# Reading a minibinder's interface with an ATP-dependent DNA ligase

We start with a helical minibinder of 71 residues, modelled against an ATP-dependent DNA ligase. Every structure here is a prediction, and every binding outcome is computed from those structures rather than measured.

Target sequence: MLEEYEKKRDFAKTSEPPAGGSIKNSDKPVFVVQRHDASHLHYDFRLEIDGVLKSWAVPKQPPKKAGIKRLAIQTEDHPLEYADFEGEIPEGEYGAGKVEIWDKGTFELRKREEKEIVVTLEGGELKGDYVLIRTKYGTEGKGWLFFKKAD

Starting binder: QRVKEFAKYLNEENRPEFIRLVEKAEKGELNKEEVMDLKILFMEIYDNIEDEEEQEQLLPFMDAVMAAQNR

Predicted structure:
Amino acid sequence: MLEEYEKKRDFAKTSEPPAGGSIKNSDKPVFVVQRHDASHLHYDFRLEIDGVLKSWAVPKQPPKKAGIKRLAIQTEDHPLEYADFEGEIPEGEYGAGKVEIWDKGTFELRKREEKEIVVTLEGGELKGDYVLIRTKYGTEGKGWLFFKKAD
Amino acid sequence: QRVKEFAKYLNEENRPEFIRLVEKAEKGELNKEEVMDLKILFMEIYDNIEDEEEQEQLLPFMDAVMAAQNR
């Protein structure tokens, strides 16, 4: 749902895309990782699922090797055209700072359950099987562990 | 507070901010940006803890702090 996305933003002040503005041109679902140079630098990992970008904040680049787990916090769903967004969000607005695409590609959805998502990423930087596992702790059920599967 | 002991896993400039945000969260006073800032600092702490058992111990404290904010 994109209600929370729109609620947090003033589209008269940000160049971020409003909800419902684009038509998907690919038959494979996309993923994107955006570097968000905000008050605290973080990365946003997004997966095209159910016609929206399911989204997680991650403290560092998603790991390229197995054996490293990131705590990731699920954030509001984003519209699909956000996968191409780069720009600055002005001071005073939600998420102020610079947004850049760090990696982008397609993925295969291997498993989708309430507490577990497994994907095979085909990006420029991220390739292979990745897992998001929901923790029983972590900010109102929005805490996940995010890691690459061992080969 | 025991959660504030985890500030040692942050660099010197982020430690006082973490403590301030935890104290504000305990009073329910964080704005939306501060909620996200605190979550990012918790994620950084988690990533910087080397001992898995201690790493797992962080999660209930994080949950308690965020629950206090949302009461």

The binder's third helix supplies much of the interface. Its Asp37, Ile40 and Leu41 gather around the target's His40, joined by Glu17 from the second helix. Further along, Met43 and Tyr46 rest on strands that include the target's Leu71, and Asp47 pairs with the target's Lys60 and Arg70. The fourth helix lies along the target loop from Tyr137 to Glu140.

Each round edits the parent sequence, the best design so far, and is judged against it. Edited residues always belong to the binder.

## Round 1

We begin with arginine in place of Tyr46, glutamine in place of Leu59 and aspartate in place of Pro60. The old residues cover the target's Leu71, Leu145 and Tyr137. With these edits, the target is predicted to find the binder a far looser partner. No reliable pose emerges, plausibly because polar groups now face a largely hydrophobic surface.

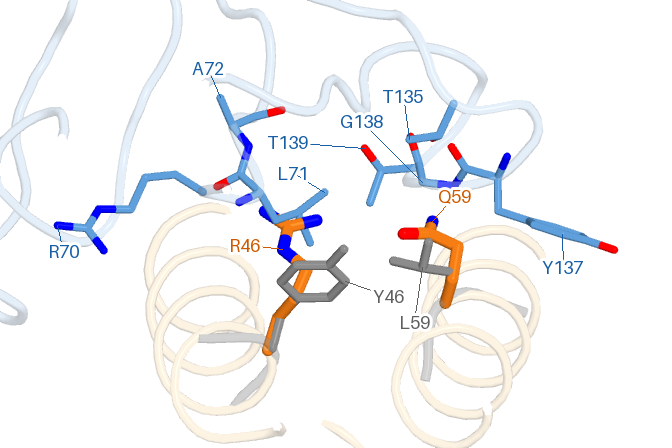
Arginine 46 and glutamine 59 are laid onto the parent's pose near the target's Leu71 and Tyr137, with old side chains gray, new ones orange and target residues blue. These views use one predicted model apiece and draw its polar contacts as dashes; some don't hold up in repeat predictions, and the text doesn't count them.

## Round 2

Next comes lysine in place of Glu17, which hydrogen-bonds to the target's His40, and glutamate in place of Tyr46, which touches its Leu71 and Leu145. If these edits were made, binding would probably be severely compromised. The model cannot place the binder with confidence. Lysine cannot accept a hydrogen bond as glutamate does, and burying a carboxylate against leucines is costly, so either edit could be responsible.

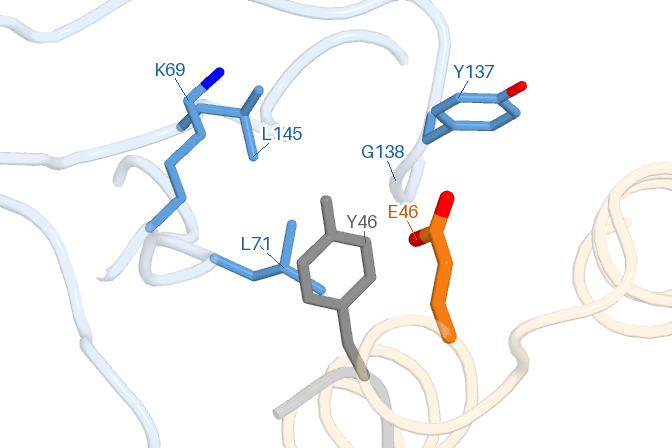
Glutamate replaces Tyr46 near the target's Leu71 and Leu145.

## Round 3

This round puts glutamate in place of Asp37, leucine in place of Asp47 and isoleucine in place of Asp63. On the target, Asp37 hydrogen-bonds to Ser39, Asp47 forms salt bridges with Lys60 and Arg70, and Asp63 grazes the Tyr137 loop. Here, predicted binding gets much worse, and the pose is uncertain. Losing the salt bridges is one likely cost, since leucine offers no charge to those basic partners.

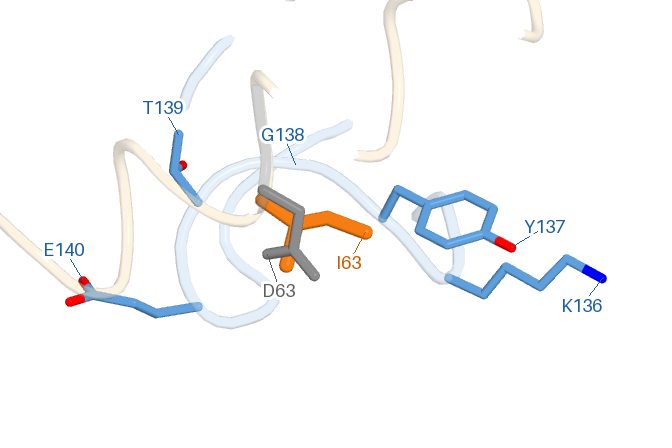
Isoleucine replaces Asp63, laid onto the parent's pose beside target residues Lys136 to Glu140.

## Round 4

The edits are glutamate in place of Lys39, valine in place of Ile40 and tyrosine in place of Leu59. Lys39 brushes the target's Ile73, Ile40 meets its His40 and His42, and Leu59 sits against its Leu71 and Tyr137. The computed verdict is strongly destabilizing for binding. There is no trustworthy pose to inspect, though tyrosine may be too bulky for the leucine's space.

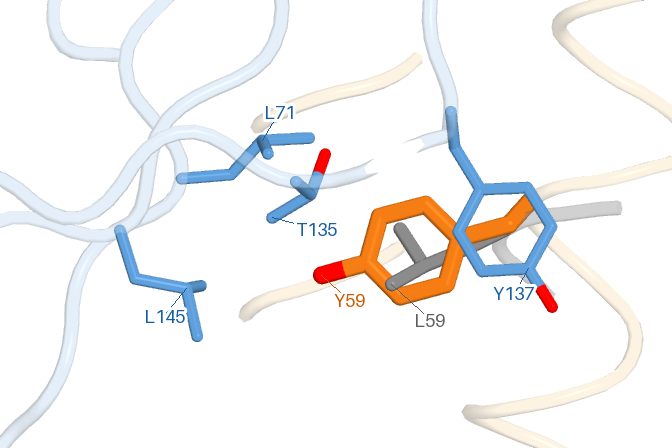
Tyrosine replaces Leu59 among the target's Leu71, Thr135, Tyr137 and Leu145.

## Round 5

We try phenylalanine in place of Tyr46, against the target's Leu71 and Leu145, and lysine in place of Pro60, against its Tyr137. The target is expected to find this binder a far tighter partner, and it becomes the parent sequence.

Both new residues keep the old partners, while the binder's Glu56, Leu59 and Met66 gain contacts along the Tyr137 loop. Dropping the hydroxyl may suit the leucine patch, and removing proline may let the fourth helix settle. The paired edits share the credit.

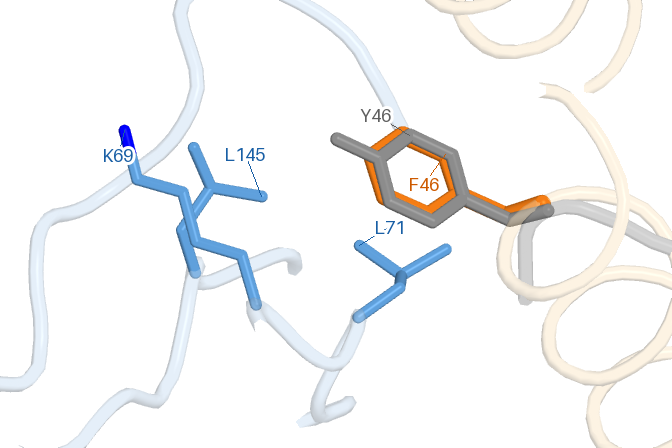
Phenylalanine replaces Tyr46 beside the target's Lys69, Leu71 and Leu145.

## Round 6

Now we put glutamine in place of Ile40 and histidine in place of Leu41. Both old residues touch the target's His40, and Ile40 also reaches its His42. Binding would probably be badly compromised. Glutamine keeps both partners, but the new histidine hardly reaches His40, and the binder's Glu17, Lys32 and Met43 lose some packing. The target's histidines seem to prefer nonpolar cover here.

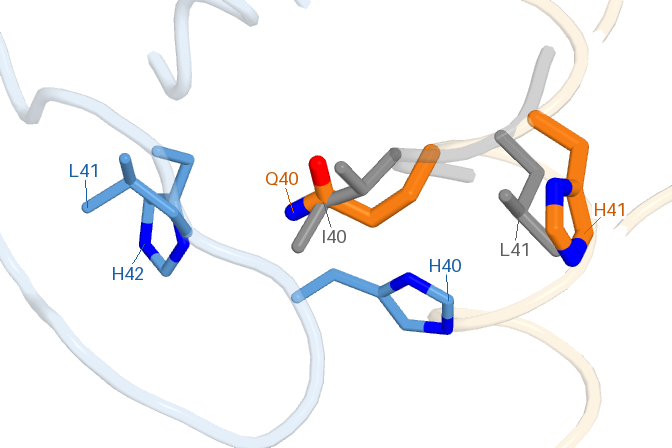
Glutamine 40 and histidine 41 appear with the target's His40, Leu41 and His42.

## Round 7

This variant has phenylalanine in place of Asn14, tyrosine in place of Glu17 and tyrosine in place of Leu59. Asn14 skims the target's His40, Glu17 hydrogen-bonds to it, and Leu59 nestles between the target's Leu71 and the Tyr137 loop. Modelled binding gets much worse, with no dependable pose. Tyrosine at 59 recurs from round 4, which strengthens the suspicion of crowding without proving it.

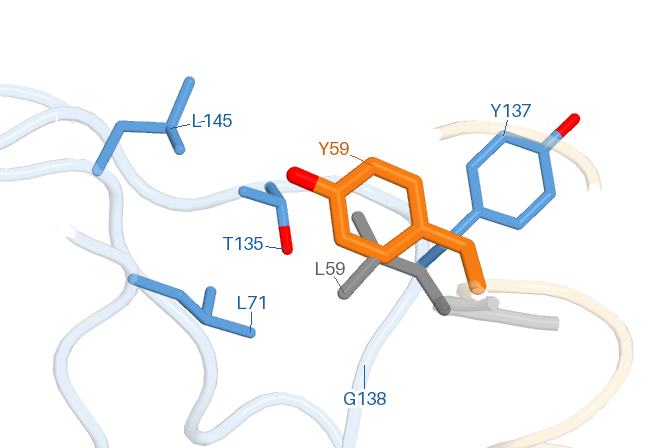
Tyrosine replaces Leu59 near the target's Leu71, Thr135, Tyr137 and Gly138.

## Round 8

The edits are asparagine in place of Glu33, which just reaches the target's Ser39, and arginine in place of the binder's Lys60, which lies on the target's Tyr137. The predicted verdict is stabilizing, and both edits pass into the parent sequence.

Asn33 hydrogen-bonds to the backbone of the target's Glu93 and Gly95 and rests against Tyr94. Arg60 adds a hydrogen bond to Tyr137. These gains probably outweigh the binder's Met66 losing contact with the target's Glu140.

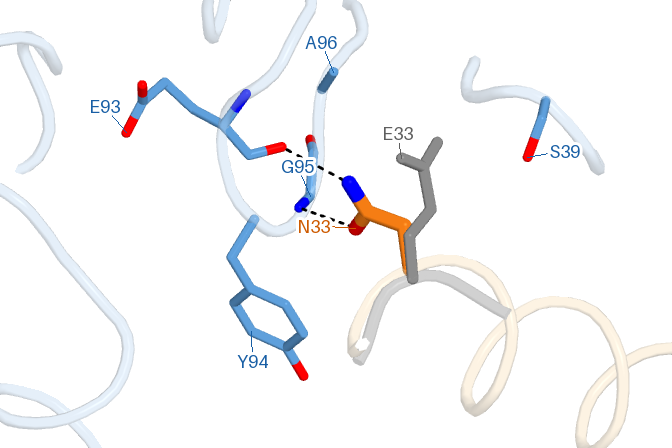
Asparagine replaces Glu33 beside the target's Glu93, Tyr94 and Gly95.

## Round 9

Consider lysine in place of Leu59 and leucine in place of Asp63. Leu59 contacts the target's Leu71 and Tyr137 loop, and Asp63 now hydrogen-bonds to that loop's backbone from Gly138 to Glu140. The target is predicted to find this a much looser partner. No convincing pose results. The chemistry looks mismatched at both sites, with a charge facing hydrophobic groups and a hydrocarbon facing polar backbone.

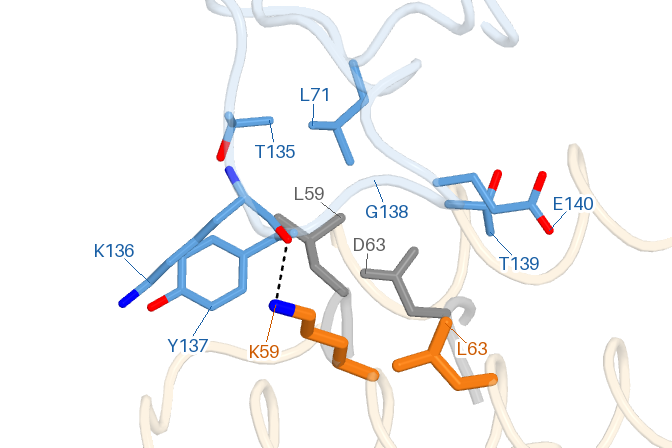
Lysine 59 and leucine 63 appear with the target's Leu71 and residues Thr135 to Glu140.

## Round 10

Here we have arginine in place of Glu17, a partner of the target's His40, and leucine in place of Phe46, which covers its Leu71 and Leu145. Binding would probably suffer greatly. Arginine still hydrogen-bonds to His40 but no longer packs against it. Leucine trades Leu145 for Tyr137, and the binder's Met43 loses the target's Ala57, Val58 and Ala72. Hydrophobicity alone may be insufficient at 46, where the ring's shape and reach appear to matter.

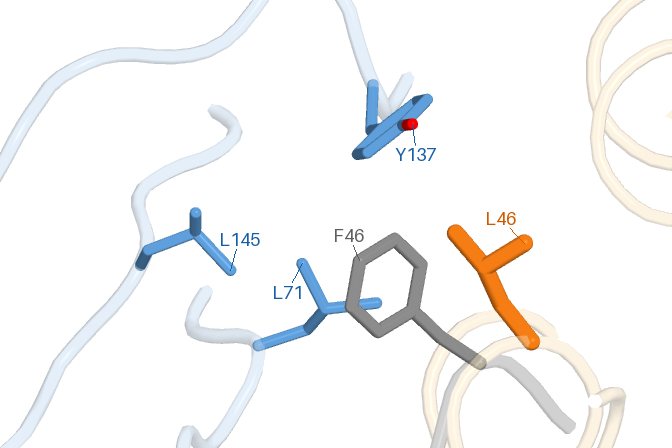
Leucine replaces Phe46 near the target's Leu71, Tyr137 and Leu145.

## Round 11

Next is tyrosine in place of Leu41, beside the target's His40, with valine in place of Asp47, the salt-bridge partner of its Lys60 and Arg70. For this pair, computed binding gets far worse. Tyrosine gains a hydrogen bond to His40, although the binder's Glu17 stops packing there. Valine touches only the target's Pro59. As in round 3, the missing charge pairing is a likely cost.

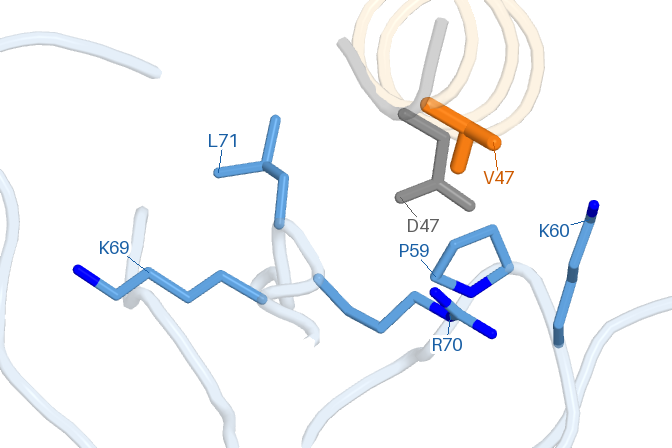
Valine replaces Asp47 near the target's Pro59, Lys60 and Arg70.

## Round 12

The edits are asparagine in place of Asp37, which contacts the target's Ser39 and His40, and phenylalanine in place of Met43, which spans its Ala57 to Pro59 and Leu71 to Ile73. The prediction is heavily destabilizing. Asparagine preserves its contacts, but phenylalanine misses Ala57 and Val58. Despite new hydrogen bonds elsewhere, the binder's Glu17 loses its bond to His40 and Asp47 its bridge to the target's Lys60. A rigid ring may fit this pocket less well than flexible methionine.

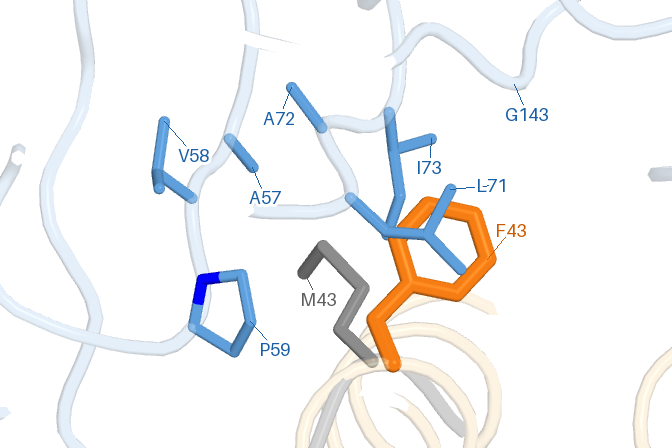
Phenylalanine replaces Met43 among the target's Ala57, Val58, Pro59, Leu71 and Ile73.

## Round 13

We try tyrosine in place of Asn33, serine in place of Phe46 and valine in place of Met62. Asn33 bonds to the target's backbone around Tyr94, Phe46 covers its leucine patch, and Met62 lightly touches its Ile73 and Thr139. The target is expected to find this binder a far looser partner. The pose is unresolved, but serine is probably too small and polar to do the ring's job, and tyrosine is unlikely to reproduce asparagine's bonds.

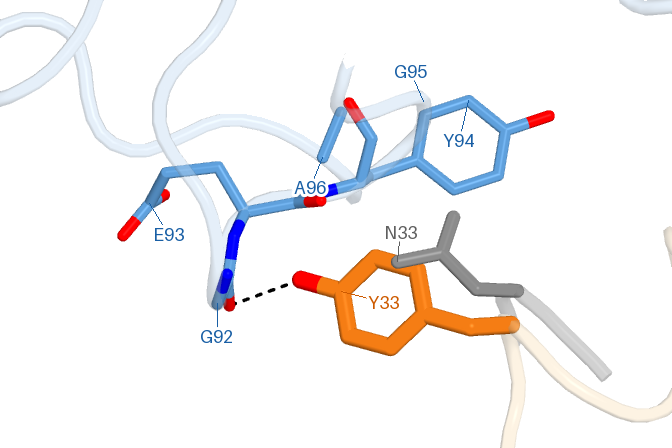
Tyrosine replaces Asn33 beside target residues Gly92 to Ala96.

## Round 14

This round puts alanine in place of Asp37, glutamate in place of Lys39 and aspartate in place of Glu44. On the target, Asp37 meets Ser39 and His40, Lys39 lies on Ile73 and Thr139, and Glu44 grazes Pro59. Binding would probably be about unchanged, so the parent sequence stays. The Ser39 hydrogen bond and Thr139 contact disappear, while the binder's Met36 gains the target's Tyr94 and Gly95. Asp37 looks dispensable, though gains may be masking losses.

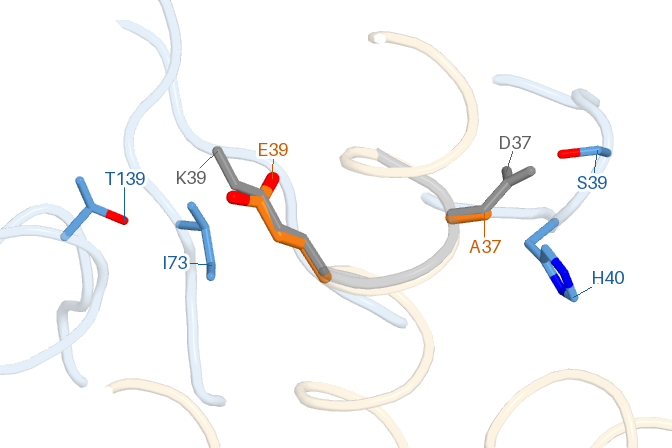
Glutamate 39 and alanine 37 appear with the target's Ser39, His40, Ile73 and Thr139.

## Round 15

Now comes glutamine in place of Glu17 and valine in place of Ile40. Both old residues contact the target's His40, and Ile40 also touches its His42. Predicted binding stays about where it was, and neither edit is kept. All those contacts survive, including the hydrogen bond. Position 17 apparently needs no negative charge, and the tolerance for valine points suspicion in round 4 toward the other edits.

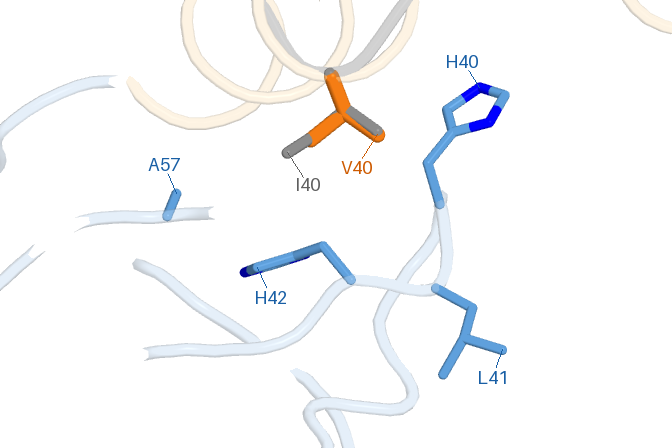
Valine replaces Ile40 near the target's His40, His42 and Ala57.

## Round 16

The edits are alanine in place of Asp37, valine in place of Leu41 and isoleucine in place of Leu59. The first two sites face the target's His40, and the last its Leu71 and Tyr137 loop. The computed verdict is sharply destabilizing. Valine scarcely reaches His40, and isoleucine loses Leu71 and Gly138. Since alanine at 37 was tolerated in round 14, the two leucine replacements are the likelier causes.

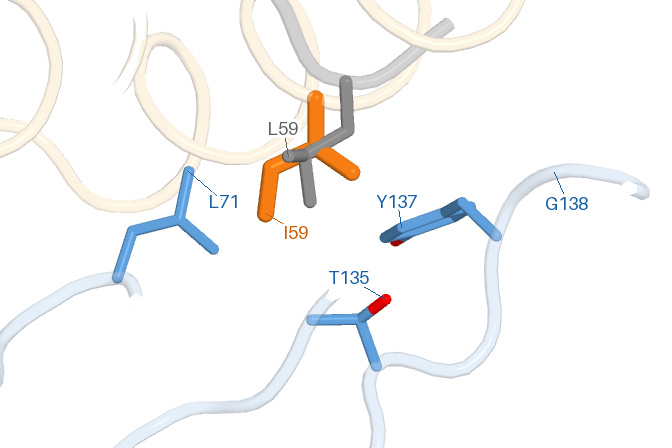
Isoleucine replaces Leu59 near the target's Leu71, Thr135, Tyr137 and Gly138.

## Round 17

Here we put glutamine in place of Lys32, arginine in place of Lys39 and valine in place of Leu59. Lys32 touches the target's Lys8 and Tyr94, Lys39 its Ile73 and Thr139, and Leu59 its Leu71 and Tyr137 loop. The target is predicted to find this a looser partner. Glutamine keeps its contacts, but arginine approaches the target's like-charged Lys142, and valine retains only Thr135. The binder's Asp63 also loses backbone bonds. Repulsion and an underfilled site could both contribute.

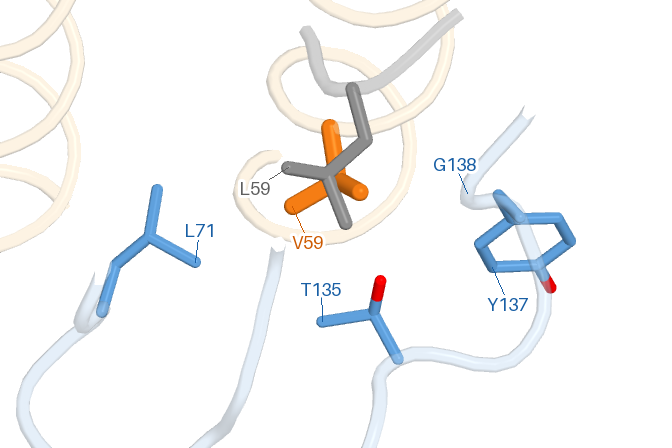
Valine replaces Leu59 among the target's Leu71, Thr135, Tyr137 and Gly138.

## Round 18

We try serine in place of Asn14, at the fringe of the target's His40, and valine in place of Met43, in the pocket by its Ala57 and Leu71. Binding would probably be compromised. Serine remains peripheral, while valine loses the target's Ala57, Val58 and Ala72. Together with round 12, this suggests that the pocket rewards methionine's long, flexible chain.

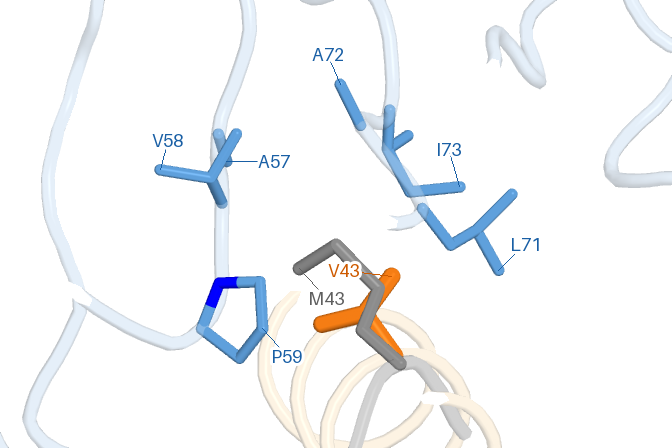
Valine replaces Met43 near the target's Ala57 to Pro59 and Leu71 to Ile73.

## Round 19

This variant has phenylalanine in place of Asn14, tyrosine in place of Lys39 and asparagine in place of Glu44. Asn14 and Glu44 only skim the target's His40 and Pro59, respectively, while Lys39 lies on its Ile73 and Thr139. Modelled binding gets better, and all three edits are kept.

Phe14 now packs against His40, Tyr39 retains the lysine's partners, and Asn44 stays marginal. The binder's Met36 and Glu56 gain contacts, while Leu59 and Asp63 give some up. Added aromatic cover and the removal of a positive charge near the target's Lys142 may help, but no edit is isolated.

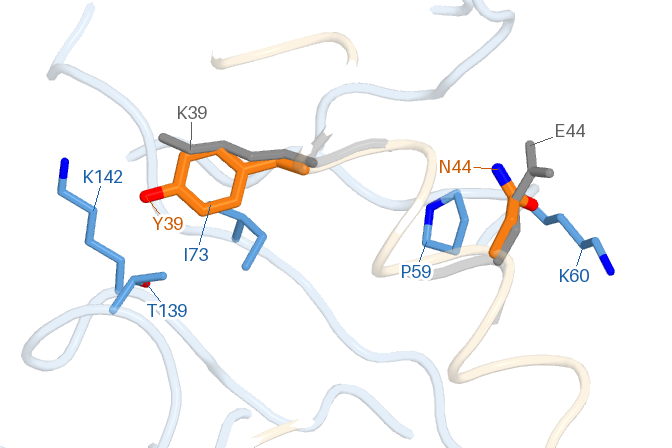
Tyrosine 39 and asparagine 44 appear with the target's Pro59, Lys60, Ile73, Thr139 and Lys142.

## What this target wants from a binder

The best design is the one from round 19, carrying Phe14, Asn33, Tyr39, Asn44, Phe46 and Arg60. Its interface is confidently modelled, and it is predicted to bind far better than the starting design.

Final binder: QRVKEFAKYLNEEFRPEFIRLVEKAEKGELNKNEVMDLYILFMNIFDNIEDEEEQEQLLRFMDAVMAAQNR

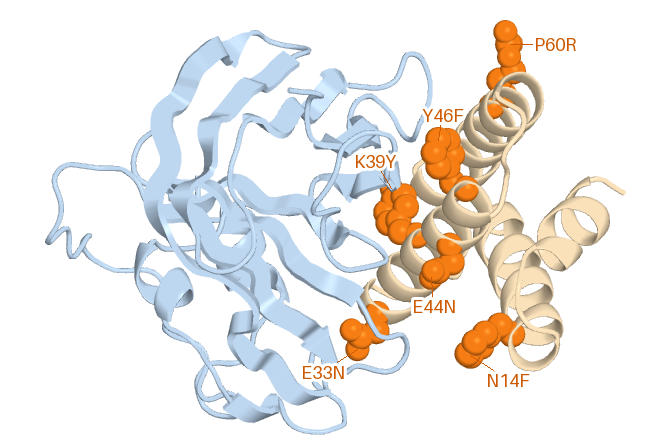
The final complex shows the target in pale blue and the binder in pale orange, with side chains that differ from the start as orange spheres.

The predictions favor a closely fitted hydrophobic center around the target's Leu71: flexible methionine at binder position 43, phenylalanine at 46 and leucine at 59. Around the target's His40, they favor leucine at 41, a branched nonpolar residue at 40 and glutamate or glutamine at 17. Aromatic rings at 14 and 39 appear welcome, while 37 and 44 look more permissive.

Around that center, they favor polar residues with specific partners: Asp47 for the target's Lys60 and Arg70, Asn33 for the backbone flanking its Tyr94, Arg60 for its Tyr137, and Asp63 for the neighboring loop backbone.

They disfavor charges or small polar groups at 46, resizing or reshaping 43 and 59, and nonpolar replacements at 47 and 63. Because every round combines edits, these preferences are inferences, firmest where several variants agree.